Designing a minibinder for the gas vesicle protein GvpFL

The target is GvpFL, an archaeal gas vesicle protein, or possibly one domain of it. Its site spans helices, strands and loops, with a mixture of nonpolar, polar and charged side chains.

Target sequence: MIANTEEEQSLGDIGLGDRPVYTIVFQDIAAVVHASKSEPVPAKSEEQAEQWILNHNYVIDKATENFNTVLPFSFGCLARGDDEAIKRWLQKNYSLYKRELERLKNSAEYSIQIFYDPGVLEKQVLKTIPELEEIDQKMKAMPKGKAYIFKKKFELGLKQAVSDHLASMGREFDKLIKKNATQTIVEEKIPYVPEKYAGKKVMVAFSCLVAKDNAERLGQSLETINKREGFAVRFTGPWAPFNFVDLGNIENDT

Starting 63-residue minibinder: MKDPYTEEEVEEILEKMAKIPGINIKSAETFRKAVIEALRQLVNDGFKVIGLDPDSENFHVLF

Computed backbone of the complex, before any changes:
């Protein structure tokens, strides 16, 4: 990661294989690294891969505690070069990294997922549309063979009404989130739901860049959504600004 | 280093890290299995090497 510091220092033996993590400084920016003699070999187990990822996140967390704002790299980035090569790289990219550190100052990334209970929403919507409730009562009073056309009309009408309700709630929730965020990214839907939210569906997922002073207000706005019958919110963070940082073209320069 | 994270925090970290490289989780029976499989693929593809000095025998892990 890139940090806003003039100080050459150790962050401790918290790298891969307990290697010393330290800063390499150019002027008032630094790279946070640990040295390696060669490329690391691929992980041999899921447990090893998990530990490497948790270690990467831990180093980022510790650097964030020390430096407040960092420009993180994704896991699995390796630079071929000695300390002087890293310093020259910082010099070459100084203007870009300094601008990004200033832009992201006192901000963090948050992840937001909003879930809904389809059964609860169907019941709520049905209570507000007497025509659909009337069709449902008529359908239940008929012989099953004659109810088929009314069942299809009811199911189509209810599906449309729930879809319209979700769209309306989605616009309301989007406004509440954007009011307290500097930037937002709508994430692609995940095909499954975490076990804690089993039986619910994903309505929407966001990554948000949030000034630290606004994080509590964002949390309070999300709690109002989470308390609505038939909705639940998963709110995680603070994260380093992985989705909001521009590190430029750092790949495969020969 | 002691385990600095709860089980819930570990799951959140693994999910966050799996999404950052643009890995698409398409099919899994459980959330945890899908995230770990995505991370295993990422690690098994190896480290992405940035050639700051192509002739160097030294490397640095970037965080």
């Amino acid at each position: 990661m890139i940090a806003n510091t003039e100080e050459e220092q150790s962050l401790g033996d918290i790298g891969l294989g307990d290697r010393p993590v330290y800063t390499i400084v150019f002027q008032d920016i630094a790279a946070v690294v640990h040295a390696s003699k060669s490329e690391p070999v691929p992980a041999k187990s899921e447990e090893q891969a998990e530990q490497w990822i948790l270690n990467h996140n831990y180093v980022i967390d510790k650097a964030t505690e020390n430096f407040n704002t960092v420009l993180p790299f994704s896991f699995g980035c390796l630079a071929r070069g000695d300390d002087e090569a890293i310093k020259r790289w910082l010099q070459k990219n100084y203007s870009l990294y300094k601008r990004e550190l200033e832009r992201l100052k006192n901000s963090a990334e948050y992840s937001i997922q909003i879930f809904y209970d389809p059964g609860v929403l169907e019941k709520q919507v049905l209570k507000t549309i007497p025509e659909l409730e009337e069709i449902d009562q008529k359908m239940k009073a008929m012989p099953k063979g004659k109810a088929y056309i009314f069942k299809k009309k009811f199911e189509l009408g209810l599906k449309q009404a729930v879809s319209d309700h979700l769209a309306s709630m989605g616009r309301e929730f989007d406004k509440l989130i954007k009011k307290n965020a500097t930037q937002t990214i709508v994430e692609e839907k995940i095909p499954y739901v975490p076990e804690k939210y089993a039986g619910k569906k994903v309505m929407v997922a966001f990554s948000c860049l949030v000034a630290k002073d606004n994080a509590e207000r964002l949390g309070q706005s999300l709690e109002t959504i989470n308390k609505r019958e038939g909705f639940a919110v998963r709110f995680t963070g603070p994260w380093a600004p992985f989705n909001f940082v521009d590190l430029g073209n750092i790949e495969n320069d020969t | 280093m002691k385990d600095p994270y709860t089980e819930e925090e570990v799951e959140e970290i693994l999910e966050k890290m799996a999404k950052i490289p643009g890995i698409n989780i398409k099919s899994a029976e459980t959330f945890r299995k899908a995230v770990i499989e995505a991370l295993r693929q990422l690690v098994n593809d190896g480290f992405k090497v940035i050639g700051l000095d192509p002739d160097s025998e030294n490397f640095h892990v970037l965080f």

All structures and binding outcomes here are computed, not measured. Each step makes one or more replacements in the best design so far and is compared with it. Replacements are always in the binder and are carried forward only where stated.

Q: Is predicted binding preserved, improved or reduced following p.Lys19Phe and p.Val61Asp?

A: Greatly reduced. Binder Lys19 forms a salt bridge with target Glu187, and Val61, in the binder's second strand, lies against target His34 and Leu78. The variant cannot be placed reliably, so the cost of removing one charge and introducing another can only be inferred.

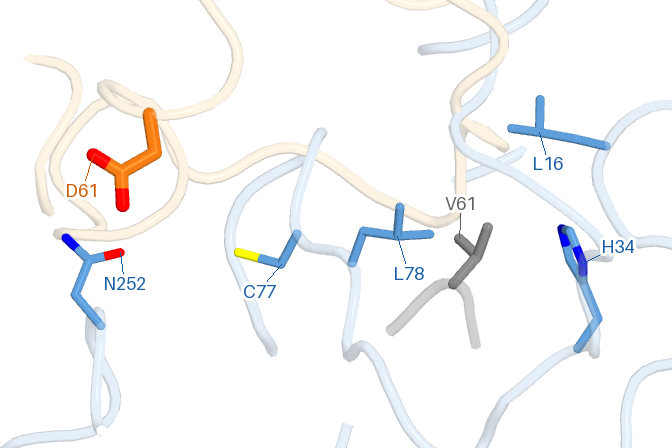
Replacement p.Val61Asp is overlaid on the earlier pose near target His34 and Leu78, with the old side chain gray, the new one orange and target residues blue. Throughout, dashed lines are the polar contacts of just the one model drawn; some don't hold up in repeat predictions, and the text doesn't count them.

Q: How is the computed favourability of binding affected by p.Tyr5Val and p.Lys26Gln?

A: It goes down. Binder loop residue Tyr5 hydrogen-bonds to target Asn57, Asp61 and the Tyr58 backbone, whereas valine finds no lasting partner. Binder position 26 has none before or after, which points to the lost tyrosine as the likelier cause.

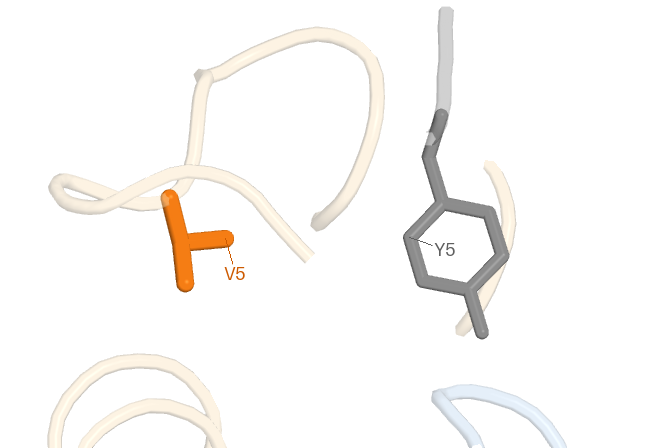
Replacement p.Tyr5Val is shown with the old binder overlaid on the new pose and no target residue close enough to draw.

Q: Is the variant with p.Pro4Phe and p.Asn44Ser predicted to bind better, worse or the same?

A: Better, and both replacements are carried forward. In the binder's opening loop, Pro4 touches target Tyr58, while the larger phenylalanine also reaches Asn55. The pose shifts, and binder Glu9 engages target Tyr58 and Lys62. Binder position 44 loses a glancing contact. The aromatic ring plausibly helps, although neither replacement is tested alone.

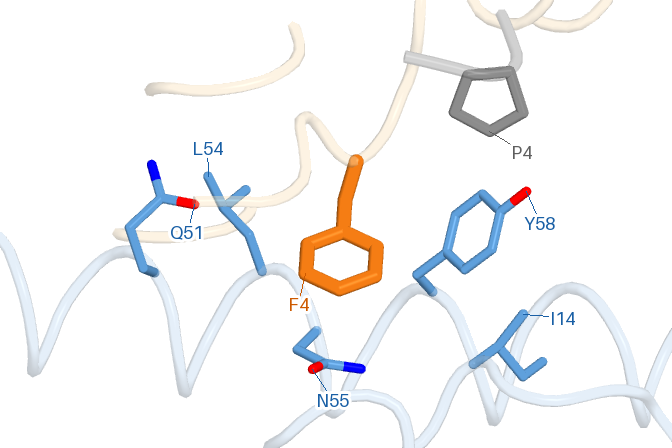
Replacement p.Pro4Phe is shown near target Asn55 and Tyr58, with the old binder overlaid on the new pose.

Q: Is modelled binding preserved, improved or reduced following p.His60Tyr?

A: Greatly reduced. His60, in the binder's second strand, hydrogen-bonds to target Tyr22, Asp83 and the Gly81 backbone. Tyrosine reaches target Ile24 and bonds to the Asp83 backbone, but gives up those original bonds as the pose shifts. The compact, polar histidine ring seems to fit this pocket better.

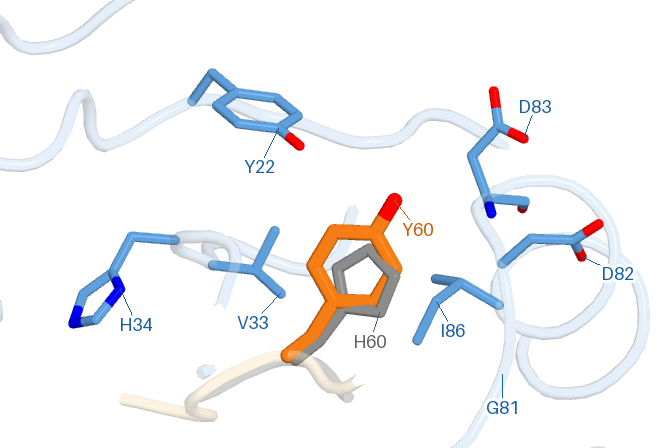
Replacement p.His60Tyr is shown among target Tyr22, Gly81 and Asp83.

Q: How is the predicted favourability of binding affected by p.Asn58Asp and p.His60Ile?

A: It falls sharply. Binder loop position 58 keeps its backbone bond to target Gly81. Binder Ile60 still touches target Val33 and Ile86, but its side chain cannot hydrogen-bond, and the pose moves. Losing the histidine's bonds probably contributes.

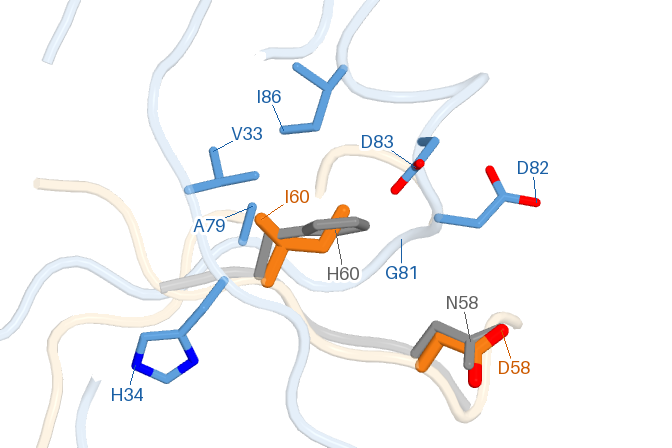
Replacements p.His60Ile and p.Asn58Asp are shown near target Val33, Gly81, Asp82 and Ile86.

Q: Is the variant with p.Phe4Trp and p.Val43Glu expected to bind better, worse or the same?

A: Worse. Binder Trp4 adds contacts with target Ile14 and Leu54, but binder Glu9 loses its partners. In a binder loop, Glu43 puts a charge where valine meets target Phe75. That mismatch may outweigh the larger ring's extra reach.

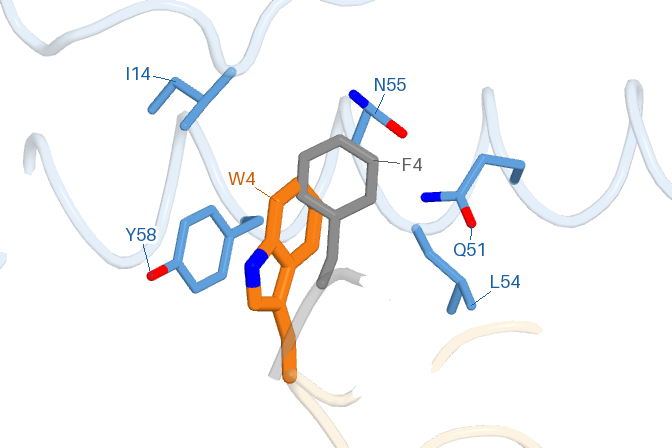
Replacement p.Phe4Trp is shown near target Ile14, Leu54, Asn55 and Tyr58.

Q: Is predicted binding preserved, improved or reduced following p.Phe4Lys and p.Phe59Tyr?

A: Reduced. Tyr59, in the binder's second strand, keeps its contacts and adds a hydrogen bond to target Arg80. However, binder Lys4 misses target Asn55, and binder Glu9 disengages as the pose shifts. The loss may therefore arise around the opening loop.

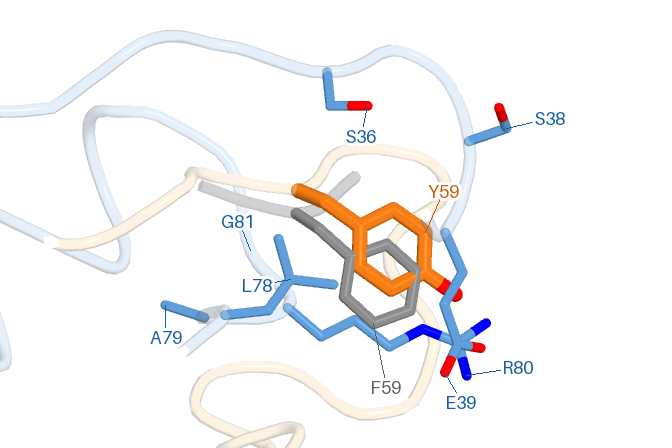
Replacement p.Phe59Tyr is shown near target Ser36, Glu39 and Arg80.

Q: How is the computed favourability of binding affected by p.Ala38Lys?

A: It goes up, and the replacement is carried forward. Ala38, in the binder's second helix, only grazes target Trp239. Lysine lies against that ring, forms a salt bridge with target Glu109 and hydrogen-bonds to Ser111. Its hydrocarbon stem and charged tip appear well matched to an aromatic surface beside an acid.

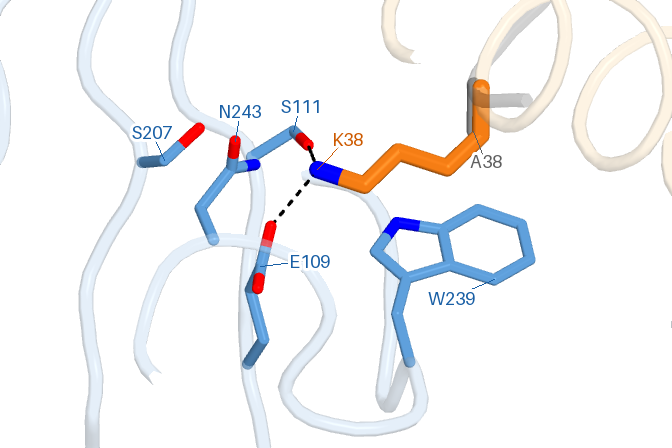
Replacement p.Ala38Lys is shown near target Glu109, Ser111 and Trp239.

Q: Is the variant with p.Val49Phe and p.Phe63Met predicted to bind better, worse or the same?

A: Worse. Phe49, in the binder's first strand, reaches target Pro40 and Leu78 but loses a backbone bond to Asp253. At the binder's tip, Met63 trades backbone bonds with target Met1 and Phe73 for bonds with Val32 and His56, and no longer touches Val21. Either rearrangement could be responsible.

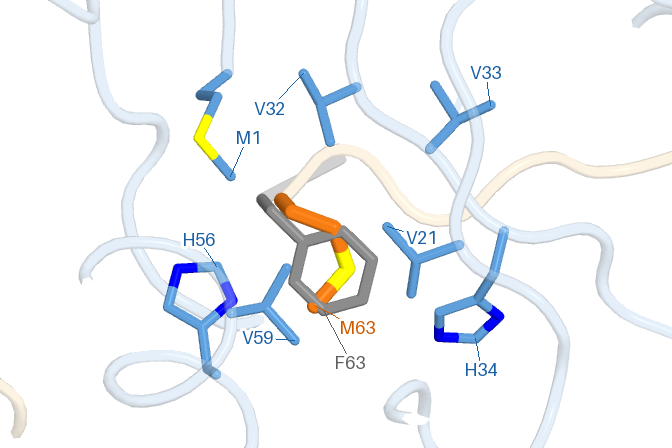
Replacement p.Phe63Met is shown among target Met1, Val21, Val32 and His56.

Q: Is modelled binding preserved, improved or reduced following p.Phe31Tyr and p.Leu42Glu?

A: Greatly reduced. Both sit in the binder's second helix. Position 31 goes from brushing target Asp61 to meeting Tyr192, while position 42 loses its contact with target Phe242, and the pose shifts. A carboxylate is probably a poor substitute for leucine beside that nonpolar ring.

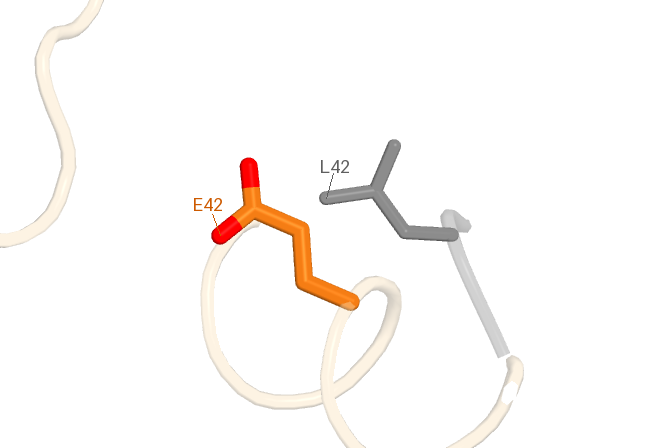
Replacement p.Leu42Glu is shown with the old binder overlaid on the new pose and no target residue within drawing range.

Q: How is the predicted favourability of binding affected by p.Lys48Ile and p.Leu62Lys?

A: It drops steeply. In the binder's first strand, position 48 loses its backbone bonds to target Gly76 and Leu78. In the second, Lys62 inherits leucine's neighbours, including target Phe73, Ala79 and Trp89. Weaker strand pairing and a charge in a hydrophobic pocket are both likely costs.

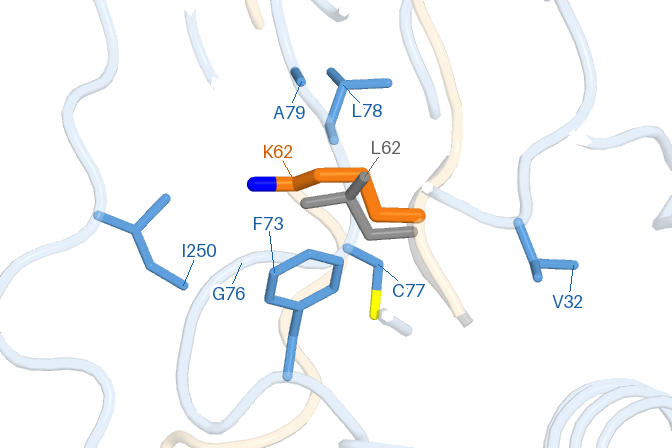
Replacement p.Leu62Lys is shown among target Phe73, Cys77, Leu78 and Ala79.

Q: Is the p.Glu9Tyr variant expected to bind better, worse or the same?

A: About the same, so it is not kept. Glu9, in the binder's first helix, hydrogen-bonds to target Tyr58 and forms a salt bridge with Lys62. Tyrosine rests against both and bonds to target Glu65 instead, apparently an even trade.

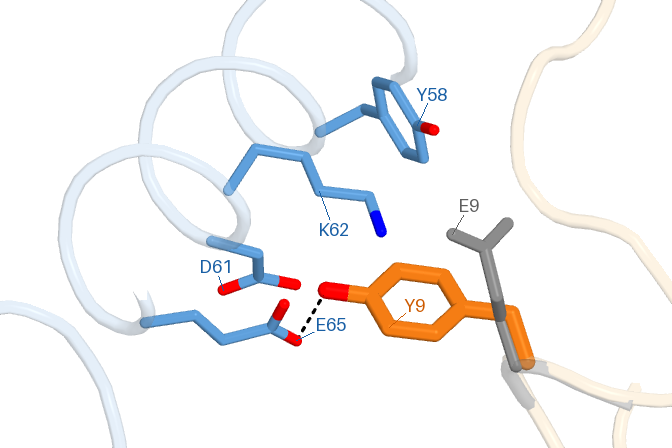
Replacement p.Glu9Tyr is shown near target Tyr58, Lys62 and Glu65.

Q: Is predicted binding preserved, improved or reduced following p.Phe4Pro and p.Asn58Asp?

A: Greatly reduced. Restoring binder Pro4 gives up contacts with target Ile14 and Asn55, while binder Asp58 brings a negative charge close to target Asp82. The pose shifts, and both lost packing and repulsion may contribute.

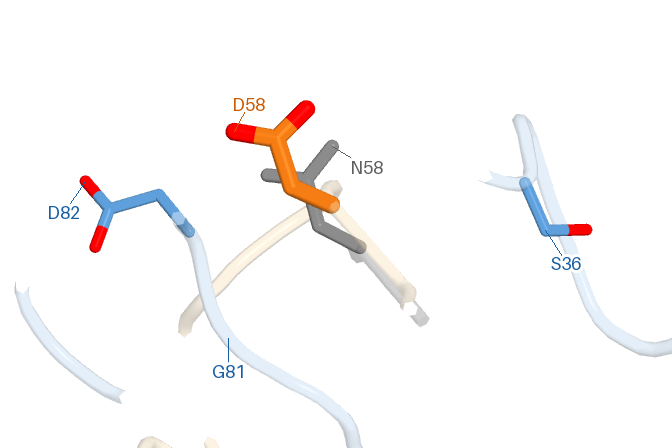
Replacement p.Asn58Asp is shown near target Ser36, Gly81 and Asp82.

Q: How is the computed favourability of binding affected by p.Lys38Arg and p.Phe47Leu?

A: It goes down. Binder Arg38 still engages target Glu109 and Trp239 but lacks the hydrogen bond to Ser111. Binder loop position 47 swaps target Val41 and Pro42 for Gly76 and Leu78. Arginine's broader tip may fit less well, though its effect is not isolated.

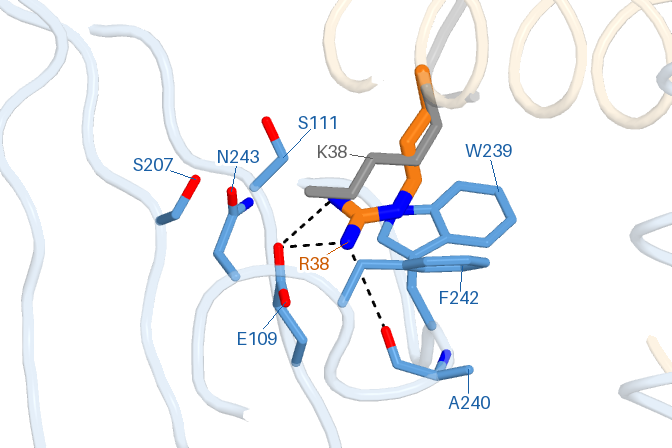
Replacement p.Lys38Arg is shown near target Glu109, Ser111 and Trp239.

Q: Is the variant with p.Phe47Tyr and p.His60Leu predicted to bind better, worse or the same?

A: Far worse. The pose shifts, and binder Tyr47 leaves target Val41 and Pro42 for Gly76 and Leu78. Binder Leu60 keeps much of histidine's packing but loses the bonds to target Tyr22, Gly81 and Asp83. This again suggests that filling the pocket is not enough.

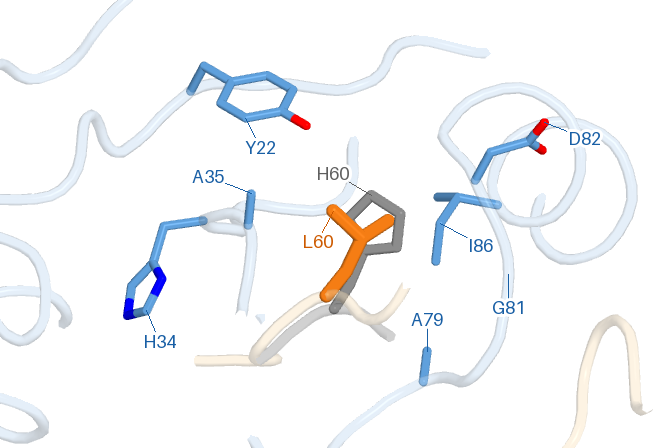
Replacement p.His60Leu is shown among target Tyr22, Ala35, Gly81 and Ile86.

Q: Is modelled binding preserved, improved or reduced following p.Val61Glu?

A: Greatly reduced. Binder Glu61 retains valine's contacts with target His34 and Leu78 and even adds a hydrogen bond to His34. Stripping water from a carboxylate in this partly nonpolar spot probably costs more than the bond repays.

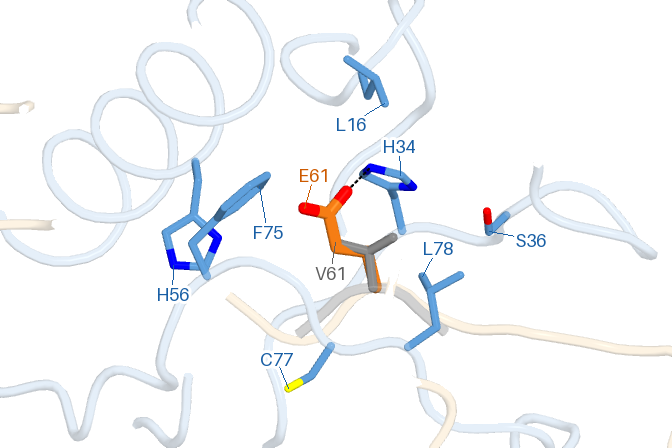
Replacement p.Val61Glu is shown among target His34, Phe75 and Leu78.

Q: How is the predicted favourability of binding affected by p.Asn24Tyr and p.Ile36Ser?

A: It is essentially unaffected, and neither is kept. Binder loop residue Tyr24 loses a side-chain bond to the target's Phe235 backbone but gains contacts with Tyr197 and Thr236. In the binder's second helix, Ser36 exchanges packing against target Glu50 and Leu54 for a hydrogen bond to Glu50. Gains and losses seem to balance.

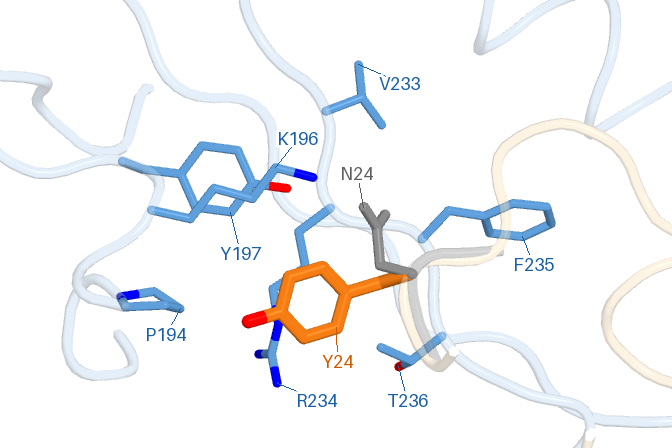
Replacement p.Asn24Tyr is shown near target Tyr197, Arg234, Phe235 and Thr236.

Q: Is the p.Asn58Lys variant expected to bind better, worse or the same?

A: Far worse. Like asparagine, binder Lys58 makes a backbone bond to target Gly81 and touches Asp82, and no salt bridge appears. Some packing is lost in the binder's opening loop, but the local contacts do not explain so large a drop.

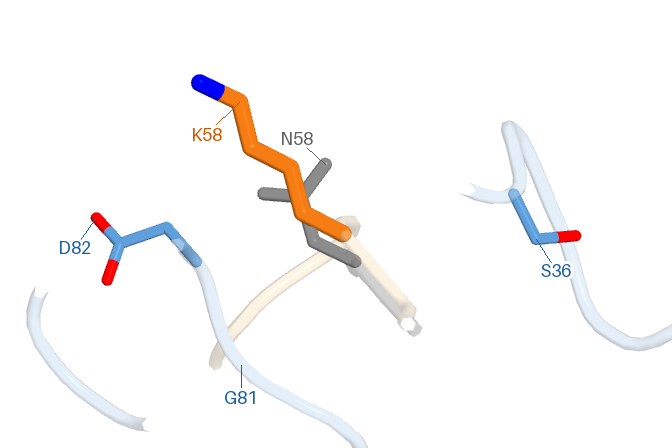
Replacement p.Asn58Lys is shown near target Ser36, Gly81 and Asp82.

The best design overall carries p.Pro4Phe, p.Ala38Lys and p.Asn44Ser. It is predicted to bind far better than the start, and its interface is modelled with confidence.

Final sequence: MKDFYTEEEVEEILEKMAKIPGINIKSAETFRKAVIEKLRQLVSDGFKVIGLDPDSENFHVLF

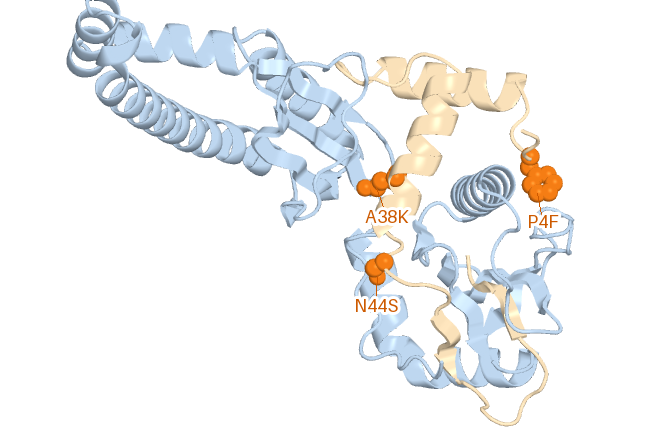
The whole final complex is shown with the target pale blue, the binder pale orange and the side chains that differ from the start as orange spheres.

The predictions favour a binder whose strands pair with the target backbone around His34 and from Gly76 to Gly81. The clearest preferences here are binder His60, with its hydrogen bonds to target Tyr22, Gly81 and Asp83, a nonpolar valine at binder position 61, and a neutral asparagine at 58. In the second helix they favour binder Lys38, which meets target Glu109, Ser111 and Trp239 together.

Paired replacements give more tentative support to aromatic binder residues Phe4 and Tyr5 beside target Tyr58, and to hydrophobic binder residues Leu42, Val43, Leu62 and Phe63. Binder positions 9, 24 and 36 appear more tolerant. The predictions argue against replacing binder His60, against a charge at binder position 58, and against putting charges where nonpolar side chains meet nonpolar target surface, even when a new hydrogen bond comes with them.